Q: The target is a DUF3887 domain-containing protein from Thermaceae, or possibly one domain of it: MEKLKALGLALLLLAGGAWAQSLVEVTAVAAIASSLDPAVRLPSGSYKARTPEPLLQRFPEAREYALEAFAAKGIASRLHAAFVQQVLTAFAAAGYFVESQEEKVVEGEVRTKYLLKDSLGRPALLLVVRKGEELVYGFGKRR

The starting binder is a nanobody: QVQLQESGGGLVQPGGSLRLSCAASGTISSIDSMGWYRQAPGKERELVASIFGDDFPFYAESVEGRFTISRDNVKNTLYLQMNSLKPEDTAMYYCRDDDSDSWGQGTQVTVSS

How does it sit?

A: All structures, gains, losses and ties here are computed estimates rather than measurements. Numbering is sequential along each chain, with no antibody scheme.

CDR2 supplies most of the interface. Binder F52 and F56 lie against the target's strands, while binder residues 57 to 59 meet a helix carrying target Q57 and R58. CDR1 reaches the loop bearing target Y47 and R50. This design is the reference, the best so far, on which each candidate is built until one beats it.

Q: Suppose someone swapped in D32V/G53T. Would that be an upgrade for binding?

A: No, a large predicted downgrade. In CDR1, D32 hydrogen-bonds to the backbone of target R50, which a valine side chain cannot do. In CDR2, threonine adds a branched side chain where glycine only grazes target E134. The candidate has no reliable placement, and either swap could be responsible.

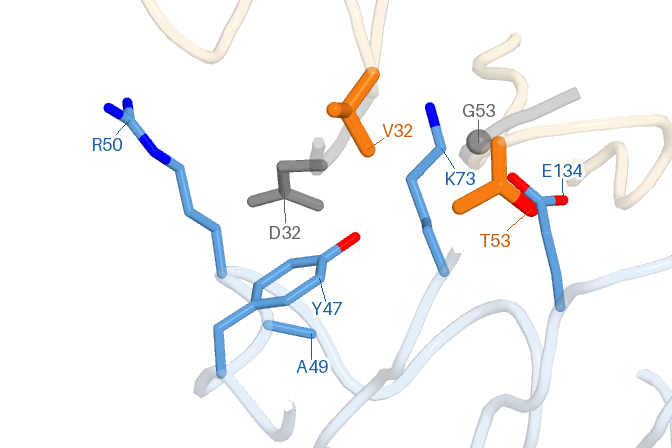
D32V/G53T overlaid near target Y47, R50 and E134, with old side chains gray, new ones orange and target residues blue. Dashes in these pictures mark polar contacts in a single prediction; the text counts only contacts that most of the models share.

Q: If the binder carried F56N/Y59H, would its binding get stronger?

A: No, it is predicted to weaken sharply. Binder F56 rests on a broad strand patch including target V129, L135 and V136, which small, polar asparagine probably covers poorly. Binder Y59 bonds to target Q57 through its backbone. Histidine could in principle do likewise, but the new contacts are uncertain.

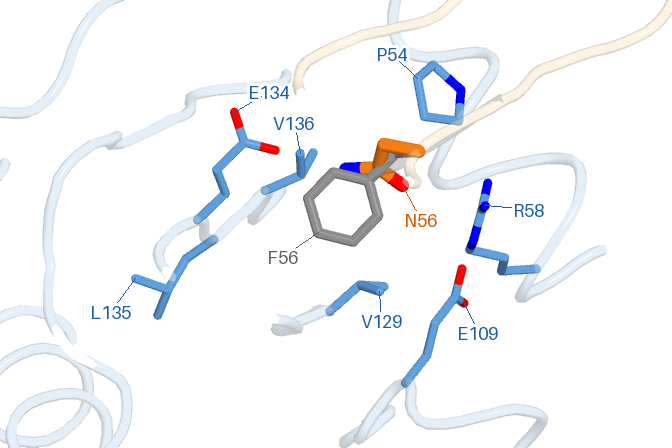
F56N overlaid near target V129, L135 and V136.

Q: Can I31L/F52I be regarded as beneficial for engaging the target?

A: No, it is modelled as highly detrimental. In the reference, binder I31 and F52 both touch target Y47, and the F52 ring also meets target A49, P54, A71 and V136. Both swaps stay hydrophobic, yet no convincing complex emerges, suggesting that shape matters at one or both positions.

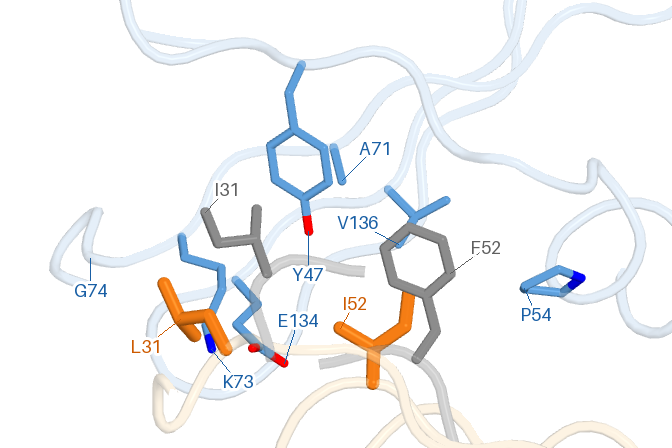
I31L/F52I overlaid near target Y47, P54, A71 and V136.

Q: How would binding shift if the binder took on F58S/D98Y?

A: It is not expected to shift much, so the reference stays. Binder F58 lies along target T51, E53, P54 and Q57. Serine keeps only Q57 of these but hydrogen-bonds to target R58. In CDR3, Y98 rests on target T51, whereas aspartate merely brushed target R50. Binder D32 gains a salt bridge to target K73, while binder F52 loses some packing, so gains may offset losses.

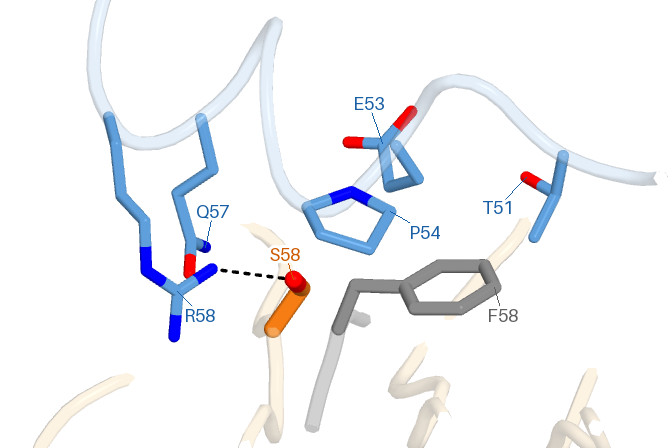
F58S beside target T51, E53, P54, Q57 and R58.

Q: Tell me whether the F58Y/R96D candidate gains or loses affinity.

A: It loses a great deal of predicted affinity. Tyrosine adds a hydroxyl to the ring facing the helix. In CDR3, R96 sits near the likewise positive target R50, so reversing its charge looks helpful on paper. The candidate finds no dependable fit, and the old contacts do not explain why.

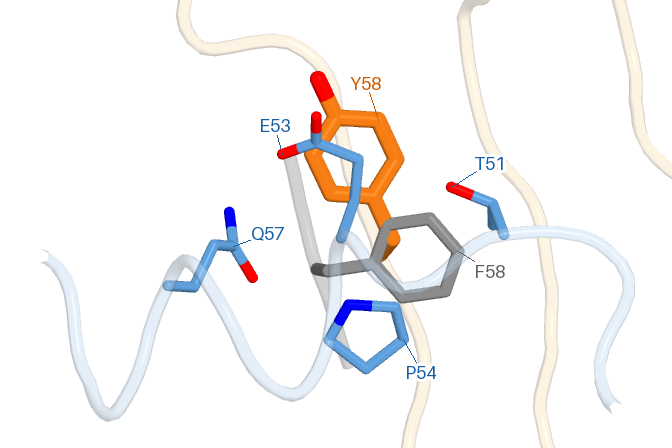
F58Y beside target T51, E53, P54 and Q57.

Q: Would swapping in D55W/F56L be an upgrade?

A: No, a predicted downgrade. Binder D55 touches target K131 and makes a backbone hydrogen bond to target E134; tryptophan instead lies against target E134 and L135. Leucine at 56 keeps target V129 and V136 but loses R130, E134 and L135. The binder shifts, gaining framework contacts but losing its D54 backbone bond to target E134. The added packing may not repay a looser hold on the strands.

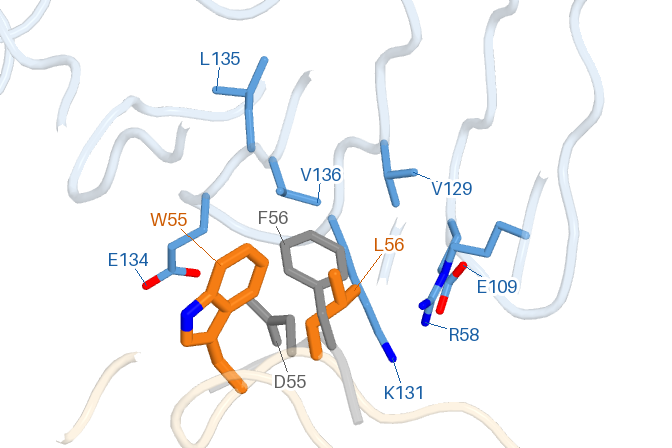
D55W/F56L beside target V129, K131, E134 and L135.

Q: If the binder carried D32T/F58R, would it bind more strongly?

A: No, computed binding is much weaker, with no trustworthy arrangement. Threonine removes the carboxylate near target R50, and arginine puts positive charge by the helix that carries target R58. Either might hurt, and this pair cannot separate them.

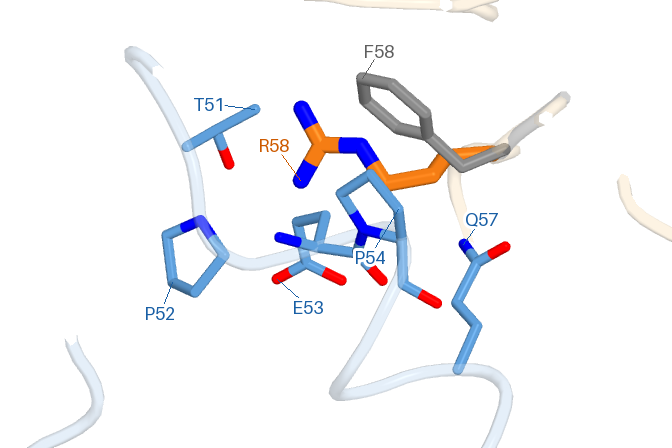
F58R overlaid near target T51, E53, P54 and Q57.

Q: Can F58V/D98N be considered beneficial?

A: No, it is predicted to be inconsequential, and neither swap is kept. Valine loses target T51 but preserves the packing against E53, P54 and Q57. Binder N98 skims target R50 just as aspartate did. An aromatic ring at binder position 58 therefore seems dispensable here.

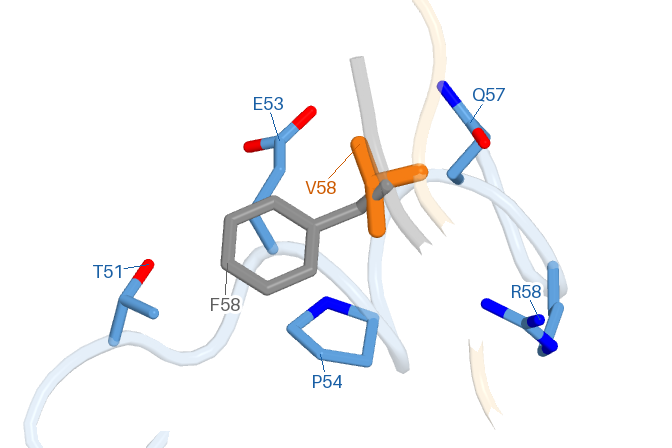
F58V beside target E53, P54 and Q57.

Q: How would binding shift with D32Y/F52G?

A: It is expected to weaken greatly. Glycine deletes the ring spanning target A49, P54, A71 and V136, probably leaving a gap. Tyrosine puts a bulky ring where aspartate bonded to the backbone of target R50. Where this candidate would sit is unclear.

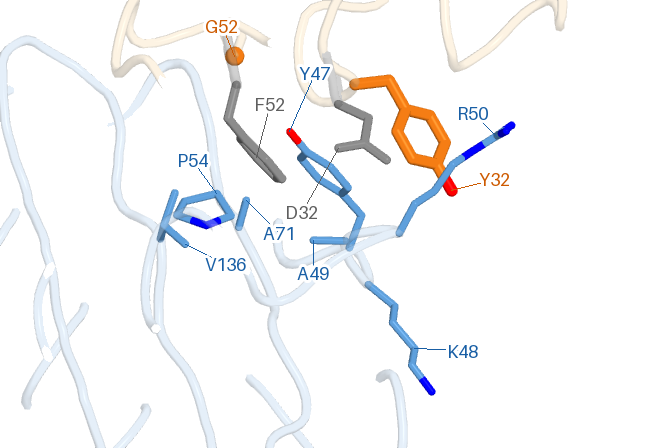
D32Y/F52G overlaid near target Y47, R50, A71 and V136.

Q: Does the F58I/Y59I candidate gain or lose affinity?

A: Its modelled affinity falls steeply. Both original residues meet target Q57, one by packing and one through its backbone. Adjacent beta-branched side chains might disturb this stretch, although valine was tolerated at 58. Without a settled complex, that remains a guess.

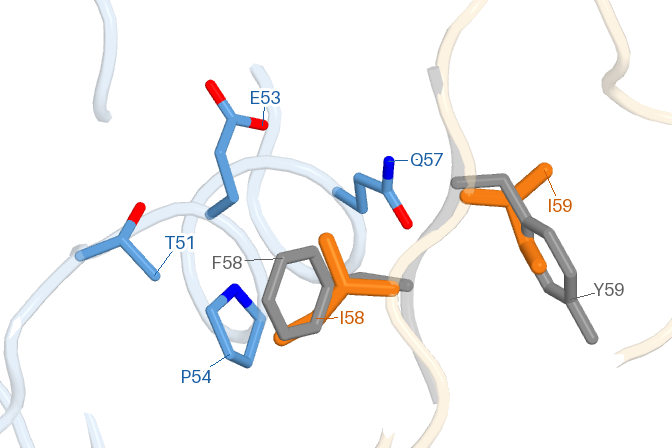
F58I/Y59I overlaid near target E53, P54 and Q57.

Q: Suppose someone swapped in D54Y/F56V. Is that an upgrade?

A: No, a severe downgrade in the prediction, with no credible docking. Tyrosine removes a negative charge near target E134 but adds bulk. Valine has much less reach than phenylalanine across target V129, L135 and V136. Lost packing is a plausible cause, though tyrosine may contribute.

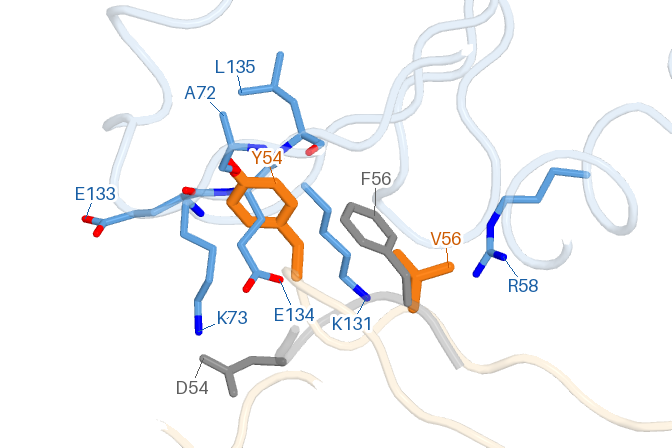
D54Y/F56V overlaid near target K131, E134 and L135.

Q: With F56Y/Y59M, would binding get stronger?

A: No, it is predicted to become far weaker. Tyrosine retains the ring, but its hydroxyl may be hard to bury near target V129 and L135. Methionine replaces an aromatic residue whose backbone bonds to target Q57. The new geometry is too uncertain to blame either.

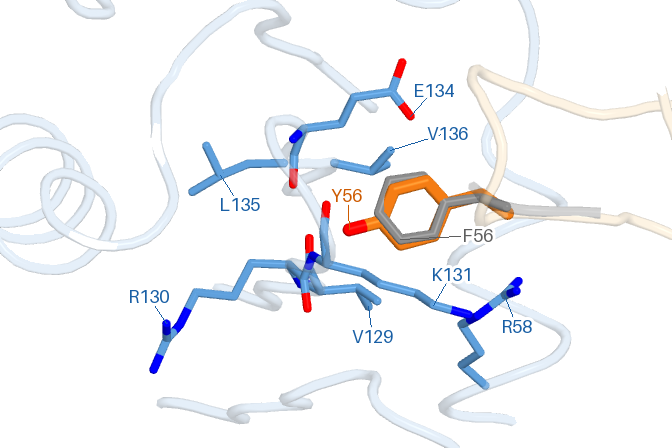
F56Y overlaid near target V129, K131, L135 and V136.

Q: Can Y59M/R96Q be regarded as beneficial?

A: No, it is computed to be very detrimental, and its position is unresolved. Methionine could keep the backbone bond to target Q57, and glutamine removes a like charge near target R50, so the contacts offer no explanation. Both candidates replacing binder R96 fare badly, which may point to a structural role.

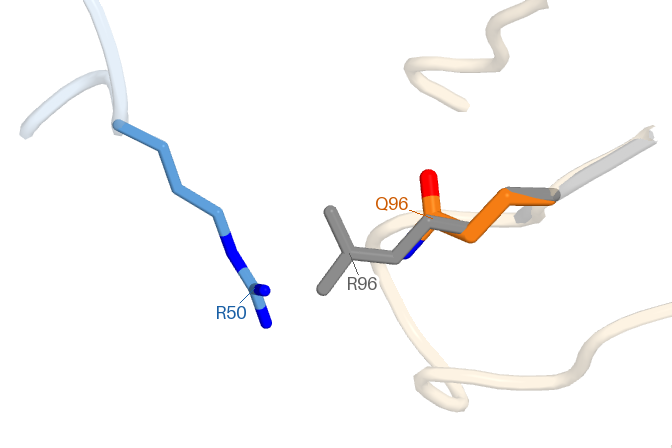
R96Q overlaid near target R50.

Q: How would binding shift if the binder took on F58Y/Y59R?

A: It is predicted to strengthen, and this candidate becomes the reference. Binder Y58 keeps target E53, P54 and Q57 while losing T51, and binder R59 retains the backbone bond to target Q57. Elsewhere, binder D32 trades packing against target R50 for a salt bridge with target K73, which may help. The local contacts explain little. Since F58Y also appeared with R96D, that earlier loss probably involved the charge reversal.

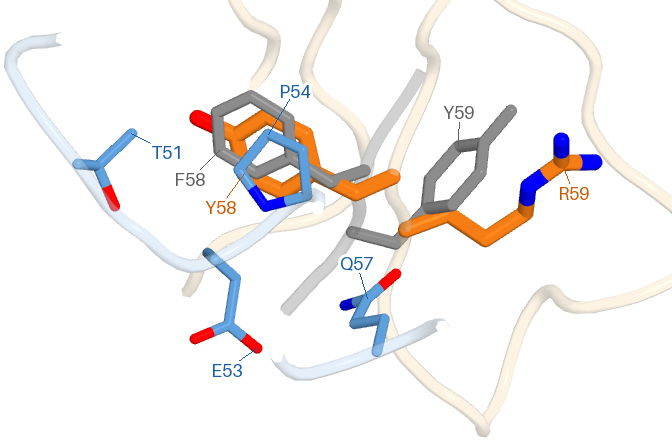
F58Y/Y59R beside target T51, E53, P54 and Q57.

Q: Tell me whether adding F52Y/F56N gains or loses affinity.

A: It loses heavily in predicted affinity, leaving no well-defined complex. Tyrosine brings a hydroxyl toward nonpolar target A49, A71 and V136, while asparagine again removes the ring covering target V129 and L135. Added polarity probably suits at least one of these patches poorly.

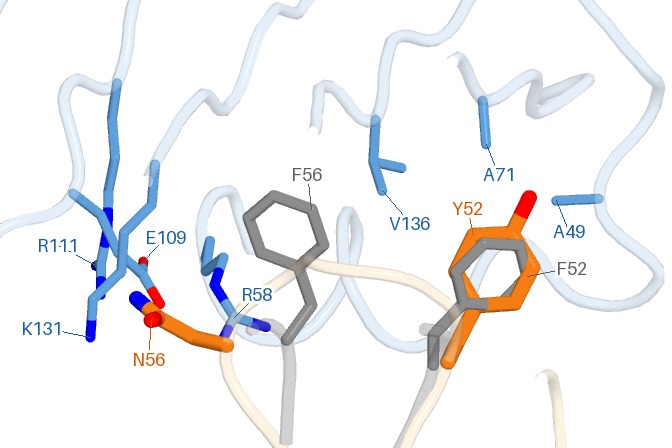
F52Y/F56N overlaid near target A49, A71, K131 and V136.

Q: Would swapping in Y58L/R59T be an upgrade?

A: No, a large modelled downgrade. The binder shifts, and leucine meets target Q57 and R58, leaving E53 and P54. Threonine makes no lasting contact, so that backbone bond to target Q57 disappears. Binder L47, S50 and F56 gain contacts with the helix, apparently too little to compensate, while binder D98 loses a backbone bond to target R50.

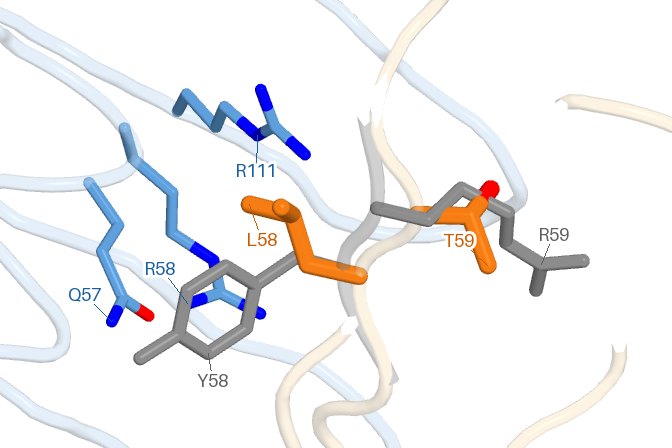
Y58L/R59T near target Q57, R58 and R111, with the old binder overlaid on the new pose.

Q: If the binder carried G53N/D55N, would its binding get stronger?

A: Yes, it is predicted to get stronger, making this the reference. Where glycine hardly reached the target, binder N53 hydrogen-bonds to target Y47 and E134 and rests against K73. Binder N55 exchanges aspartate's contacts with target E134 for hydrogen bonds to target K131, removing a like-charge pairing.

The pose shifts, taking binder D54 away from target E134, and binder D32 gives up its salt bridge while bonding to the backbone of target R50. Neutral amides plausibly suit this acidic spot because they donate hydrogen bonds without repulsion, but neither swap can be credited alone.

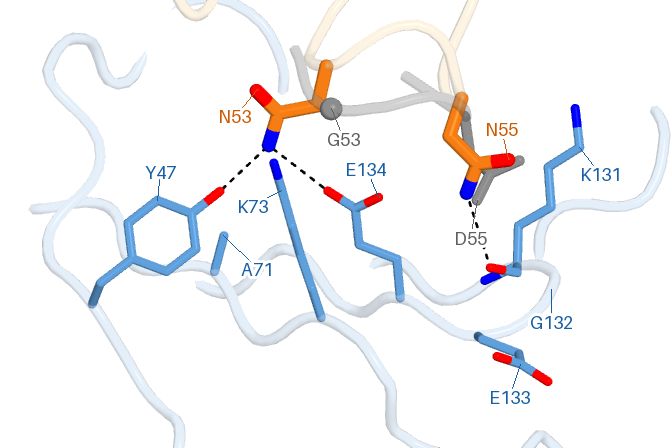
G53N/D55N beside target Y47, K73, K131 and E134.

Q: Which design is best overall?

A: The one carrying G53N/D55N/F58Y/Y59R, predicted to be far better than the start: QVQLQESGGGLVQPGGSLRLSCAASGTISSIDSMGWYRQAPGKERELVASIFNDNFPYRAESVEGRFTISRDNVKNTLYLQMNSLKPEDTAMYYCRDDDSDSWGQGTQVTVSS

Its interface is modelled with moderate confidence. In this complex, binder R59 forms a salt bridge with target E107, and binder Y58 hydrogen-bonds to the backbone of target Q57.

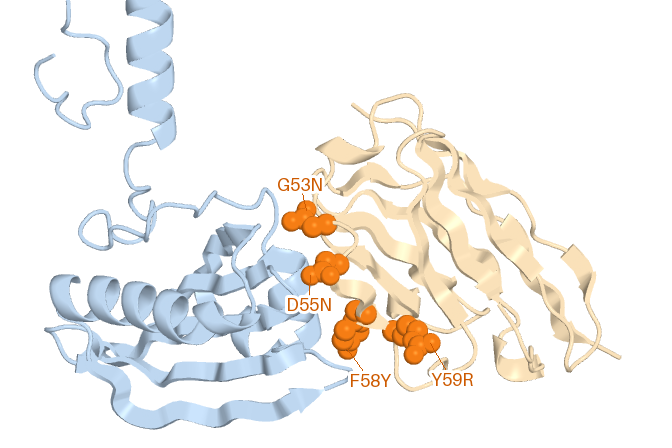
The whole final complex, with the target pale blue, the binder pale orange and side chains that differ from the start as orange spheres.

Q: What does this target want from a binder?

A: The predictions favor a hydrophobic center with polar contacts around it. Binder F52 and F56 carry the center, against target A71, V129, L135 and V136. Beside them, neutral hydrogen-bonding side chains at binder 53 and 55 suit the surface around target E134. Binder Y58 and R59 together suit the helix and nearby target E107, though position 58 tolerates smaller residues in some pairings. Binder D32 offers a short acidic partner for target R50 or K73.

The predictions argue against shrinking either central phenylalanine or making it polar, and against replacing binder D32 or R96, even when a nearby like charge invites changing the latter. Because every swap came paired, these preferences are firmer for the combinations than for any single residue.